# Minibinder design against RNA polymerase subunit sigma-24

The target is RNA polymerase subunit sigma-24 from unclassified Candidatus Omnitrophota.

Target sequence: MIDEDVKLMLKFKAGDRSAFEALLDKYHAPIINFIYRFLGDKTESEDFAQEVFLRIYRSASNYTPQAKFSTWIYRIAKNLALNELRRKKTQKTSSIEEMVSTEEGERQRQFPDDKPSALQELERQDLIDAVRKAIDPLPPNQKTAVILSRYEGLSYEEIAEVIGCSVSAVKSLLSRAREALKERLSFYVKGH

Starting binder sequence: DAADDFIDAFMAFVDYLENPDDVSDEEFDRIIRNLMESLRAYVEAERGSLNRDQRAFLKKIVRVMMSAAGNNKYRRELLEILRMLEDDDDDD

Nothing here was measured experimentally; the structures and binding effects are all computational predictions.

## Helix 1 and the target's arginines

The variant p.Ala3Gln/p.Glu18Ser is predicted to be harmless, and the starting design remains the template, the best design so far on which each variant is built. Binder Gln3 reaches target Lys182 and hydrogen-bonds to Ser186, while Ser18 gives up the glutamate's salt bridges to target Arg37 and Arg132. The effects may cancel.

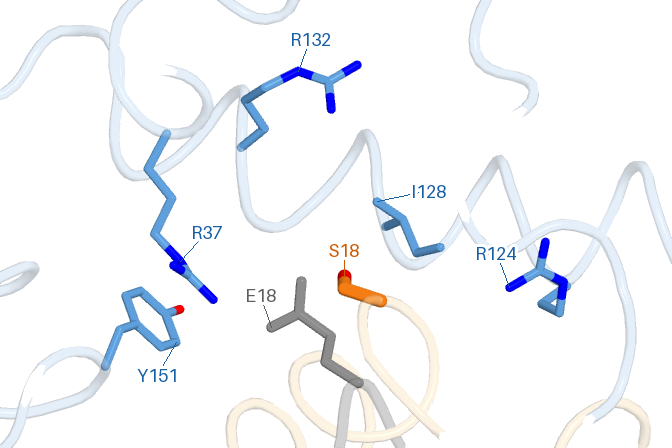
The p.Glu18Ser site, with the old side chain gray, the new one orange, and target residues including Arg37, Arg132 and Tyr151 blue. Dashes in these pictures mark polar contacts in a single prediction; a bond that most other predictions lack is treated as absent in the text.

Computed binding holds steady with p.Met11Ser/p.Ile61Val, which is not adopted. Binder Ser11 trades packing against target Arg150 and Leu181 for a hydrogen bond to Arg150, which may compensate. The smaller Val61 still reaches target Leu127.

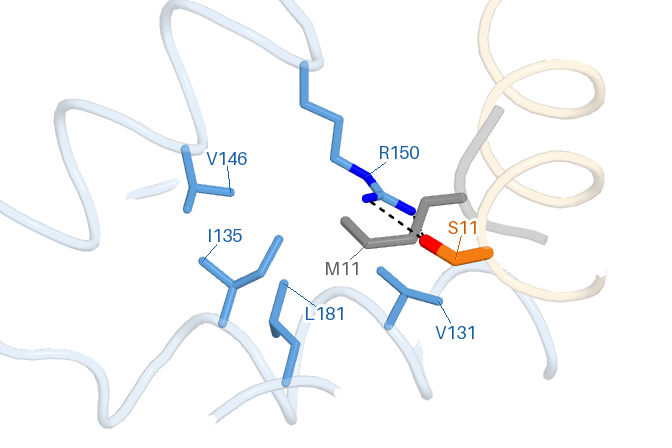
Binder p.Met11Ser among target Val131, Arg150 and Leu181.

The pair p.Ala3Ser/p.Leu17Gln is predicted to be neutral, so the template stays. Binder Ser3 only grazes target Lys182. Gln17 preserves the leucine's packing against target Arg124 and Ile128, along with a backbone hydrogen bond to Arg124 that needs no particular side chain.

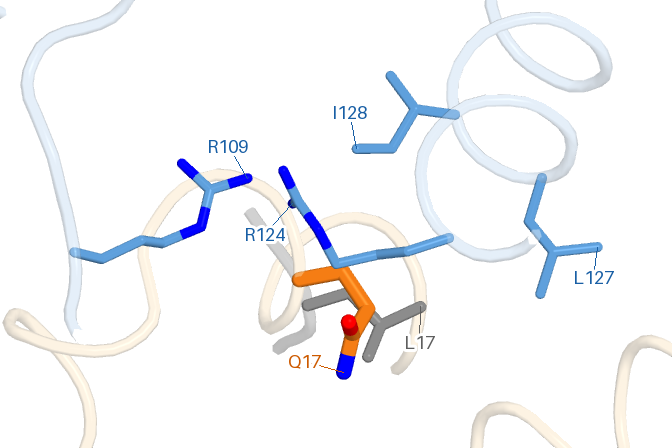
Binder p.Leu17Gln beside target Arg124, Leu127 and Ile128.

With p.Asp8Glu/p.Lys73Asp, expected binding is about the same, and neither mutation is kept. The longer binder Glu8 pairs with target Arg150 as well as Arg178, without evident net benefit. Binder position 73, in a loop, stays clear of the target.

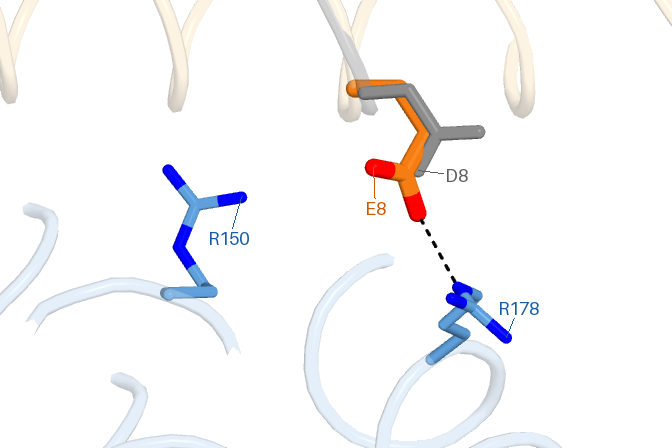
Binder p.Asp8Glu with target Arg150 and Arg178.

The variant p.Ala12Asn/p.Asp15Thr is a predicted gain and becomes the template. Binder Asn12 hydrogen-bonds to target Arg150, which alanine did not engage. Where Asp15 only brushed that arginine, Thr15 rests against target Tyr151, and binder Glu18 gains a hydrogen bond to the same tyrosine. Neutral side chains seem to suit this patch, though either mutation could be responsible.

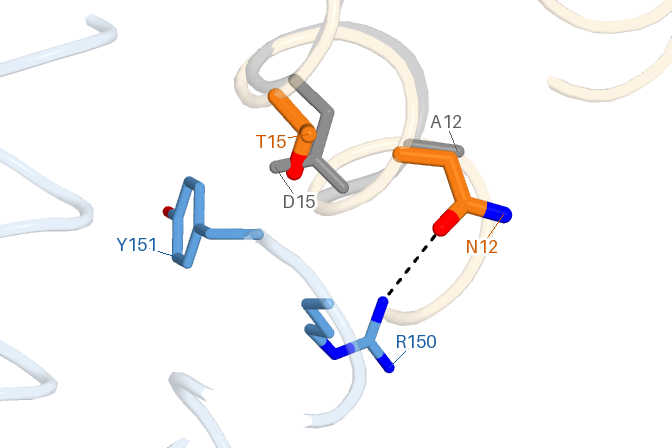
Binder p.Ala12Asn/p.Asp15Thr beside target Arg150 and Tyr151.

Computed binding goes down with p.Asp8Ser/p.Phe10Met, which is set aside. In this template, binder Asp8 forms salt bridges with target Arg150 and Arg178, and uncharged serine cannot replace them. Met10 keeps the phenylalanine's contact with target Leu185 but loses Leu127 and Val131. Lost charge pairing and thinner hydrophobic packing are both plausible causes.

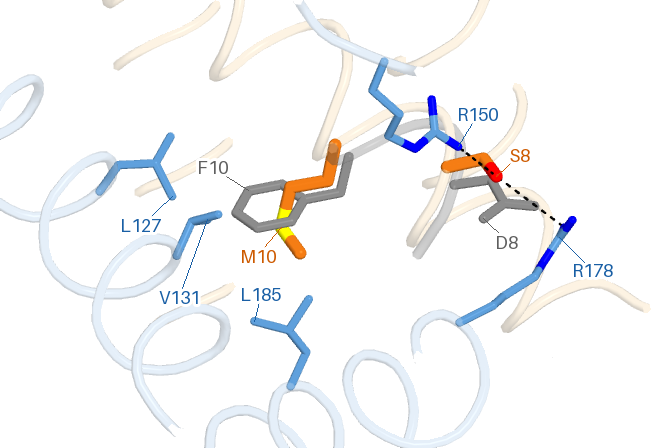
Binder p.Asp8Ser/p.Phe10Met with target Leu127, Val131, Arg150, Arg178 and Leu185.

Together, p.Asp1Ser/p.Asp8Glu are predicted to stabilize the complex, and both enter the template. The contacts do not explain why: binder position 1 has no lasting target contact before or after, and Glu8 keeps the salt bridge to target Arg150 while losing Arg178. Since p.Asp8Glu also appeared in a neutral variant, the credit cannot go to it alone.

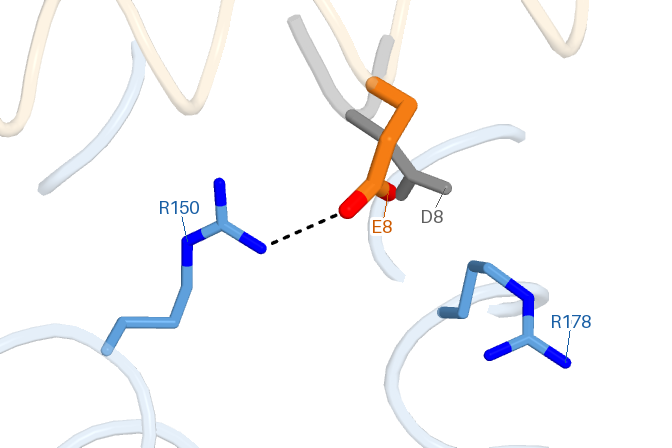
Target Arg150 and Arg178 around binder p.Asp8Glu.

## The Val189 region and the target helix around Leu127

Predicted binding is essentially unchanged by p.Phe6Lys/p.Tyr42Phe, and the template stands. Binder Lys6 still lies against target Val189, presumably through its hydrocarbon stem. Phe42 lacks the tyrosine's hydrogen bond to the Val189 backbone but packs against target Val189 and Gly191, suggesting that this bond is dispensable.

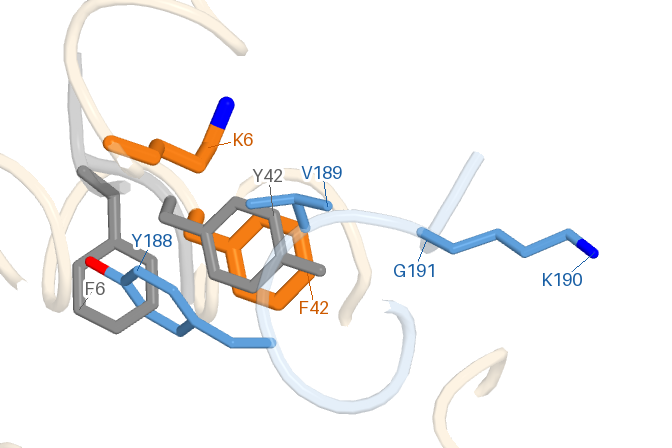
Binder p.Phe6Lys/p.Tyr42Phe near target Tyr188, Val189, Lys190 and Gly191.

The variant p.Phe10Met/p.Glu18Met/p.Tyr42Asp/p.Arg63His is expected to be a much weaker binder and is dropped. Binder Met10 again sits against target Leu185 and leaves Leu127 and Val131. Met18 packs against target Tyr36, Arg37 and Ile128 but forfeits the glutamate's salt bridges and its hydrogen bond to target Tyr151. Asp42 scarcely reaches target Val189, and His63 replaces a salt bridge to target Glu123 with a hydrogen bond. Several losses probably add up.

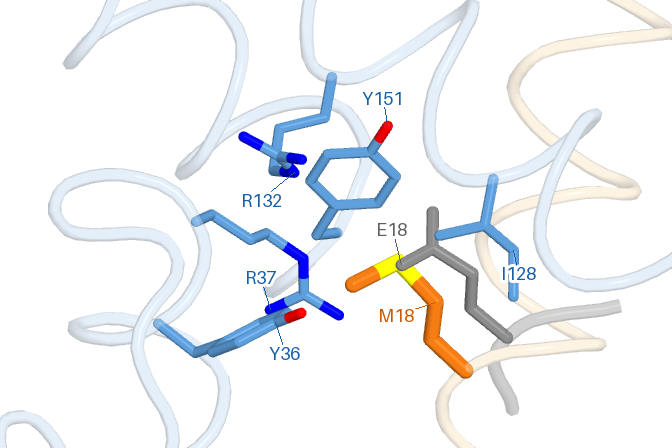
Binder p.Glu18Met among target Tyr36, Arg37, Ile128, Arg132 and Tyr151.

The combination p.Glu46Gln/p.Arg63His is predicted to be harmless but is not carried forward. Binder position 46 does not engage the target, while His63 again exchanges the salt bridge to target Glu123 for hydrogen bonding and packing. This tolerance suggests that the previous variant suffered mainly from its other mutations.

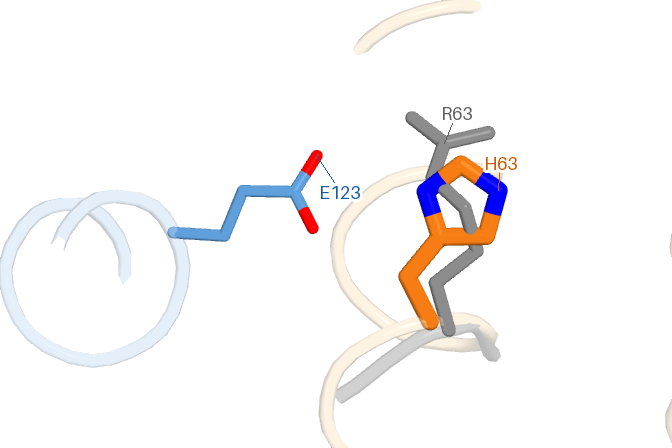
Binder p.Arg63His next to target Glu123.

A predicted loss follows p.Glu8Lys/p.Phe57Ala, leaving the template as it is. Binder Lys8 loses the salt bridge to target Arg150, whose like charge may repel it. Phe57 spanned target Leu127, Ala130, Tyr188 and Val189, whereas the small alanine reaches only Val189. Either change could account for the result.

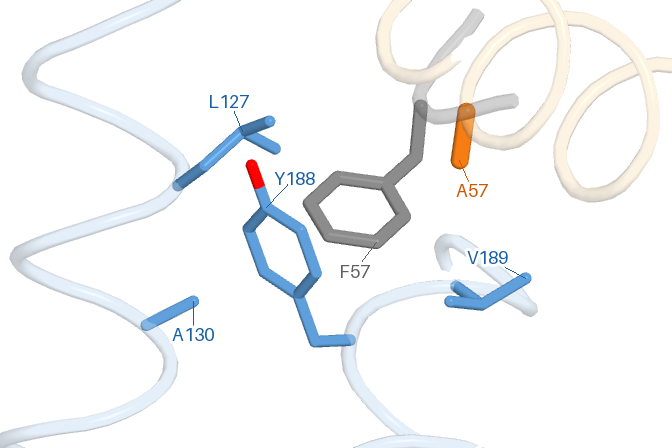
Binder p.Phe57Ala with target Leu127, Ala130, Tyr188 and Val189.

Computed binding goes up with p.Phe6Leu/p.Thr15Val/p.Asp53Gly/p.Val64Thr, which becomes the template. Binder Val15, with a methyl in place of threonine's hydroxyl, packs against target Arg150 as well as Tyr151. Leu6 retains target Val189, Gly53 remains off the interface, and Thr64 keeps target Arg124 and Leu127 while releasing Glu123.

Elsewhere, binder Gln54 gains a hydrogen bond to the backbone of target Val189 and contact with Gly191, while binder Glu18 loses its salt bridge to target Arg37. A closer fit at positions 15 and 54 may explain the gain, but no mutation is tested alone.

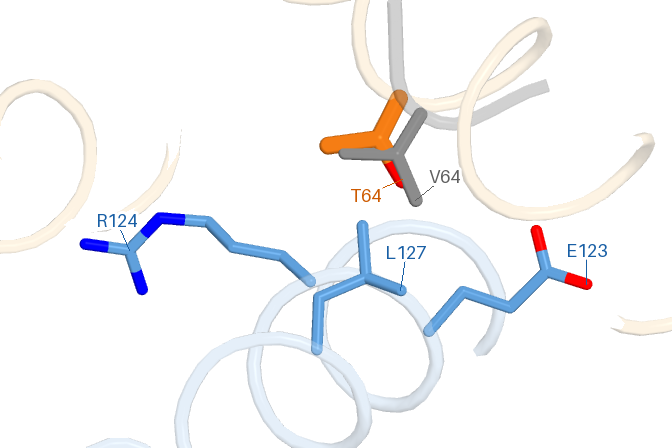
Binder p.Val64Thr beside target Glu123, Arg124 and Leu127.

## Helix 3 and the Arg150–Tyr151 patch

The variant p.Leu17Arg/p.Glu18Phe/p.Gln54Gly/p.Lys60Glu is predicted to be very harmful and is discarded. Its placement on the target is too uncertain to describe new contacts. Judging from the old ones, binder Arg17 could be repelled by target Arg124, and Glu60 by target Asp126, the lysine's former partner. Phe18 and Gly54 also remove polar side chains from positions that engaged target Arg132 and the backbone around Val189, respectively.

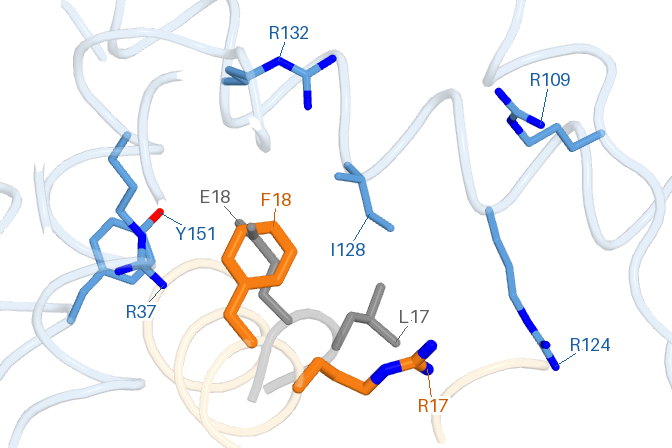
Binder p.Leu17Arg/p.Glu18Phe with target residues including Arg124, Ile128, Arg132 and Tyr151.

The pair p.Phe57Gly/p.Arg63Lys is predicted to destabilize the complex and is not retained. Binder Gly57 loses the ring's packing against target Leu127 and Tyr188, and glycine may also loosen helix 3. Lys63 hardly meets target Glu123. Because histidine was tolerated at position 63 without a salt bridge, the missing ring is the likelier cause.

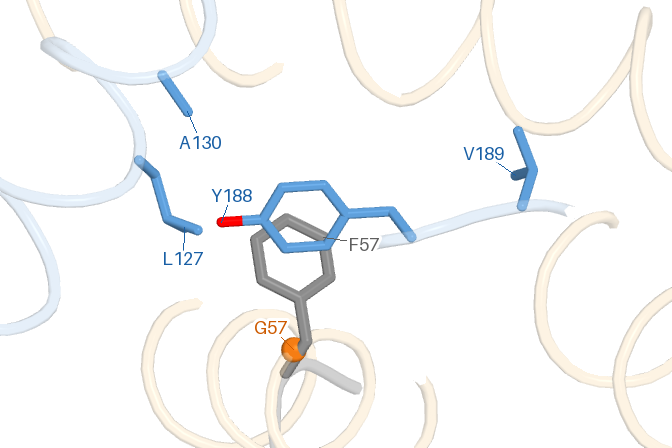
Target Leu127, Ala130, Tyr188 and Val189 around binder p.Phe57Gly.

With p.Glu8Gln/p.Gln54Phe, computed binding goes down sharply, and the template holds. Binder Gln8 resembles glutamate in shape but lacks the charge to pair with target Arg150. Phe54 leans on target Tyr188 and abandons the hydrogen bonds to the backbone of Val189 and Lys190. The new aromatic contact apparently cannot offset these combined polar losses.

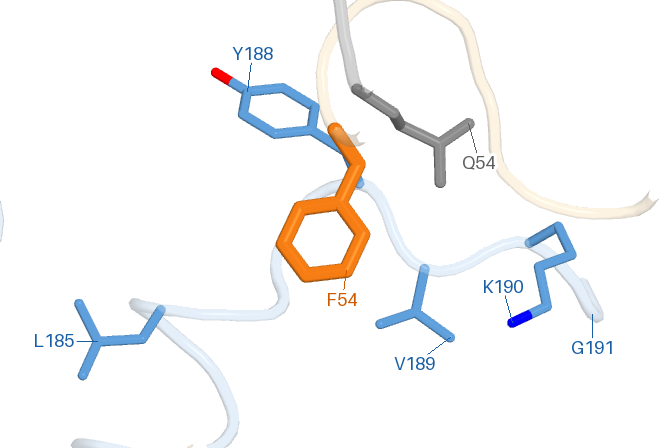
Binder p.Gln54Phe near target Tyr188, Val189, Lys190 and Gly191.

The variant p.Asn12Ala/p.Val15Asp brings a large predicted loss and is rejected. Restoring these starting residues removes the hydrogen bond from binder Asn12 to target Arg150 and the packing of Val15 against target Arg150 and Tyr151. Binder Glu18 also loses its hydrogen bond to that tyrosine. Asp15 does form a salt bridge with Arg150, so this patch seems to value packing and hydrogen bonding over added charge pairing.

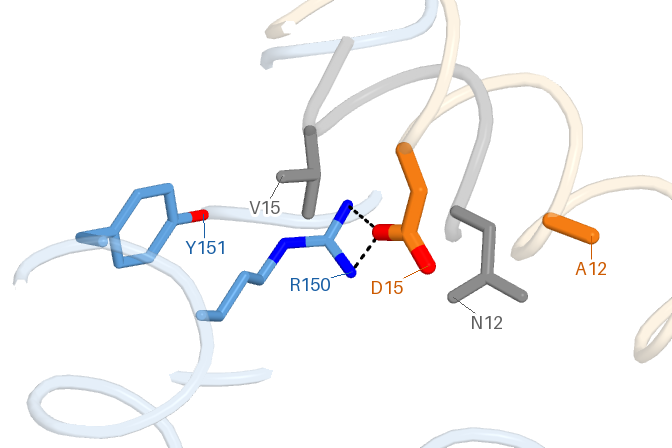
Binder p.Asn12Ala/p.Val15Asp beside target Arg150 and Tyr151.

## The whole interface

The best design carries p.Asp1Ser/p.Phe6Leu/p.Asp8Glu/p.Ala12Asn/p.Asp15Val/p.Asp53Gly/p.Val64Thr relative to the start. It is expected to be a much stronger binder than the starting design, and its interface is modelled with confidence.

Final binder sequence: SAADDLIEAFMNFVVYLENPDDVSDEEFDRIIRNLMESLRAYVEAERGSLNRGQRAFLKKIVRTMMSAAGNNKYRRELLEILRMLEDDDDDD

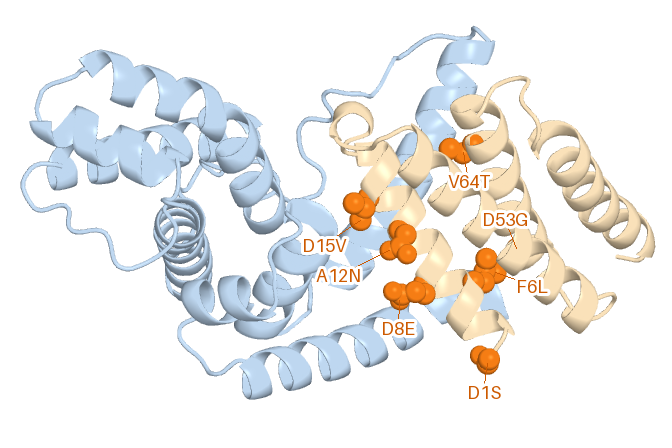
The whole final complex, with the target pale blue, the binder pale orange, and side chains that differ from the start as orange spheres.

The predictions favor a hydrophobic center formed by binder helices 1 and 3. Binder Ile7, Phe10, Met11, Val14, Phe57 and Ile61 cover target Leu127, Ile128, Val131, Leu181, Leu185 and Tyr188. Aromatic rings appear preferable at positions 10 and 57: every variant removing one is a predicted loss, although each carries other mutations too.

Around target Arg150 and Tyr151, they favor an acid at binder position 8, a neutral hydrogen-bonding residue such as asparagine at 12, and a small branched one such as valine at 15. At the rim, the favored design keeps binder Glu18 facing target Arg132, Lys60 facing target Asp126, and Gln54 bonded to the target backbone at Val189 and Lys190. Binder positions 3, 6, 11, 17, 42, 61 and 63 accept some substitutions, and Ser18 is tolerated alongside Gln3.

The predictions argue against shrinking Phe57, removing the negative charge at position 8, replacing polar rim residues with bulky hydrophobic ones, and trading the Asn12–Val15 pair for an added salt bridge.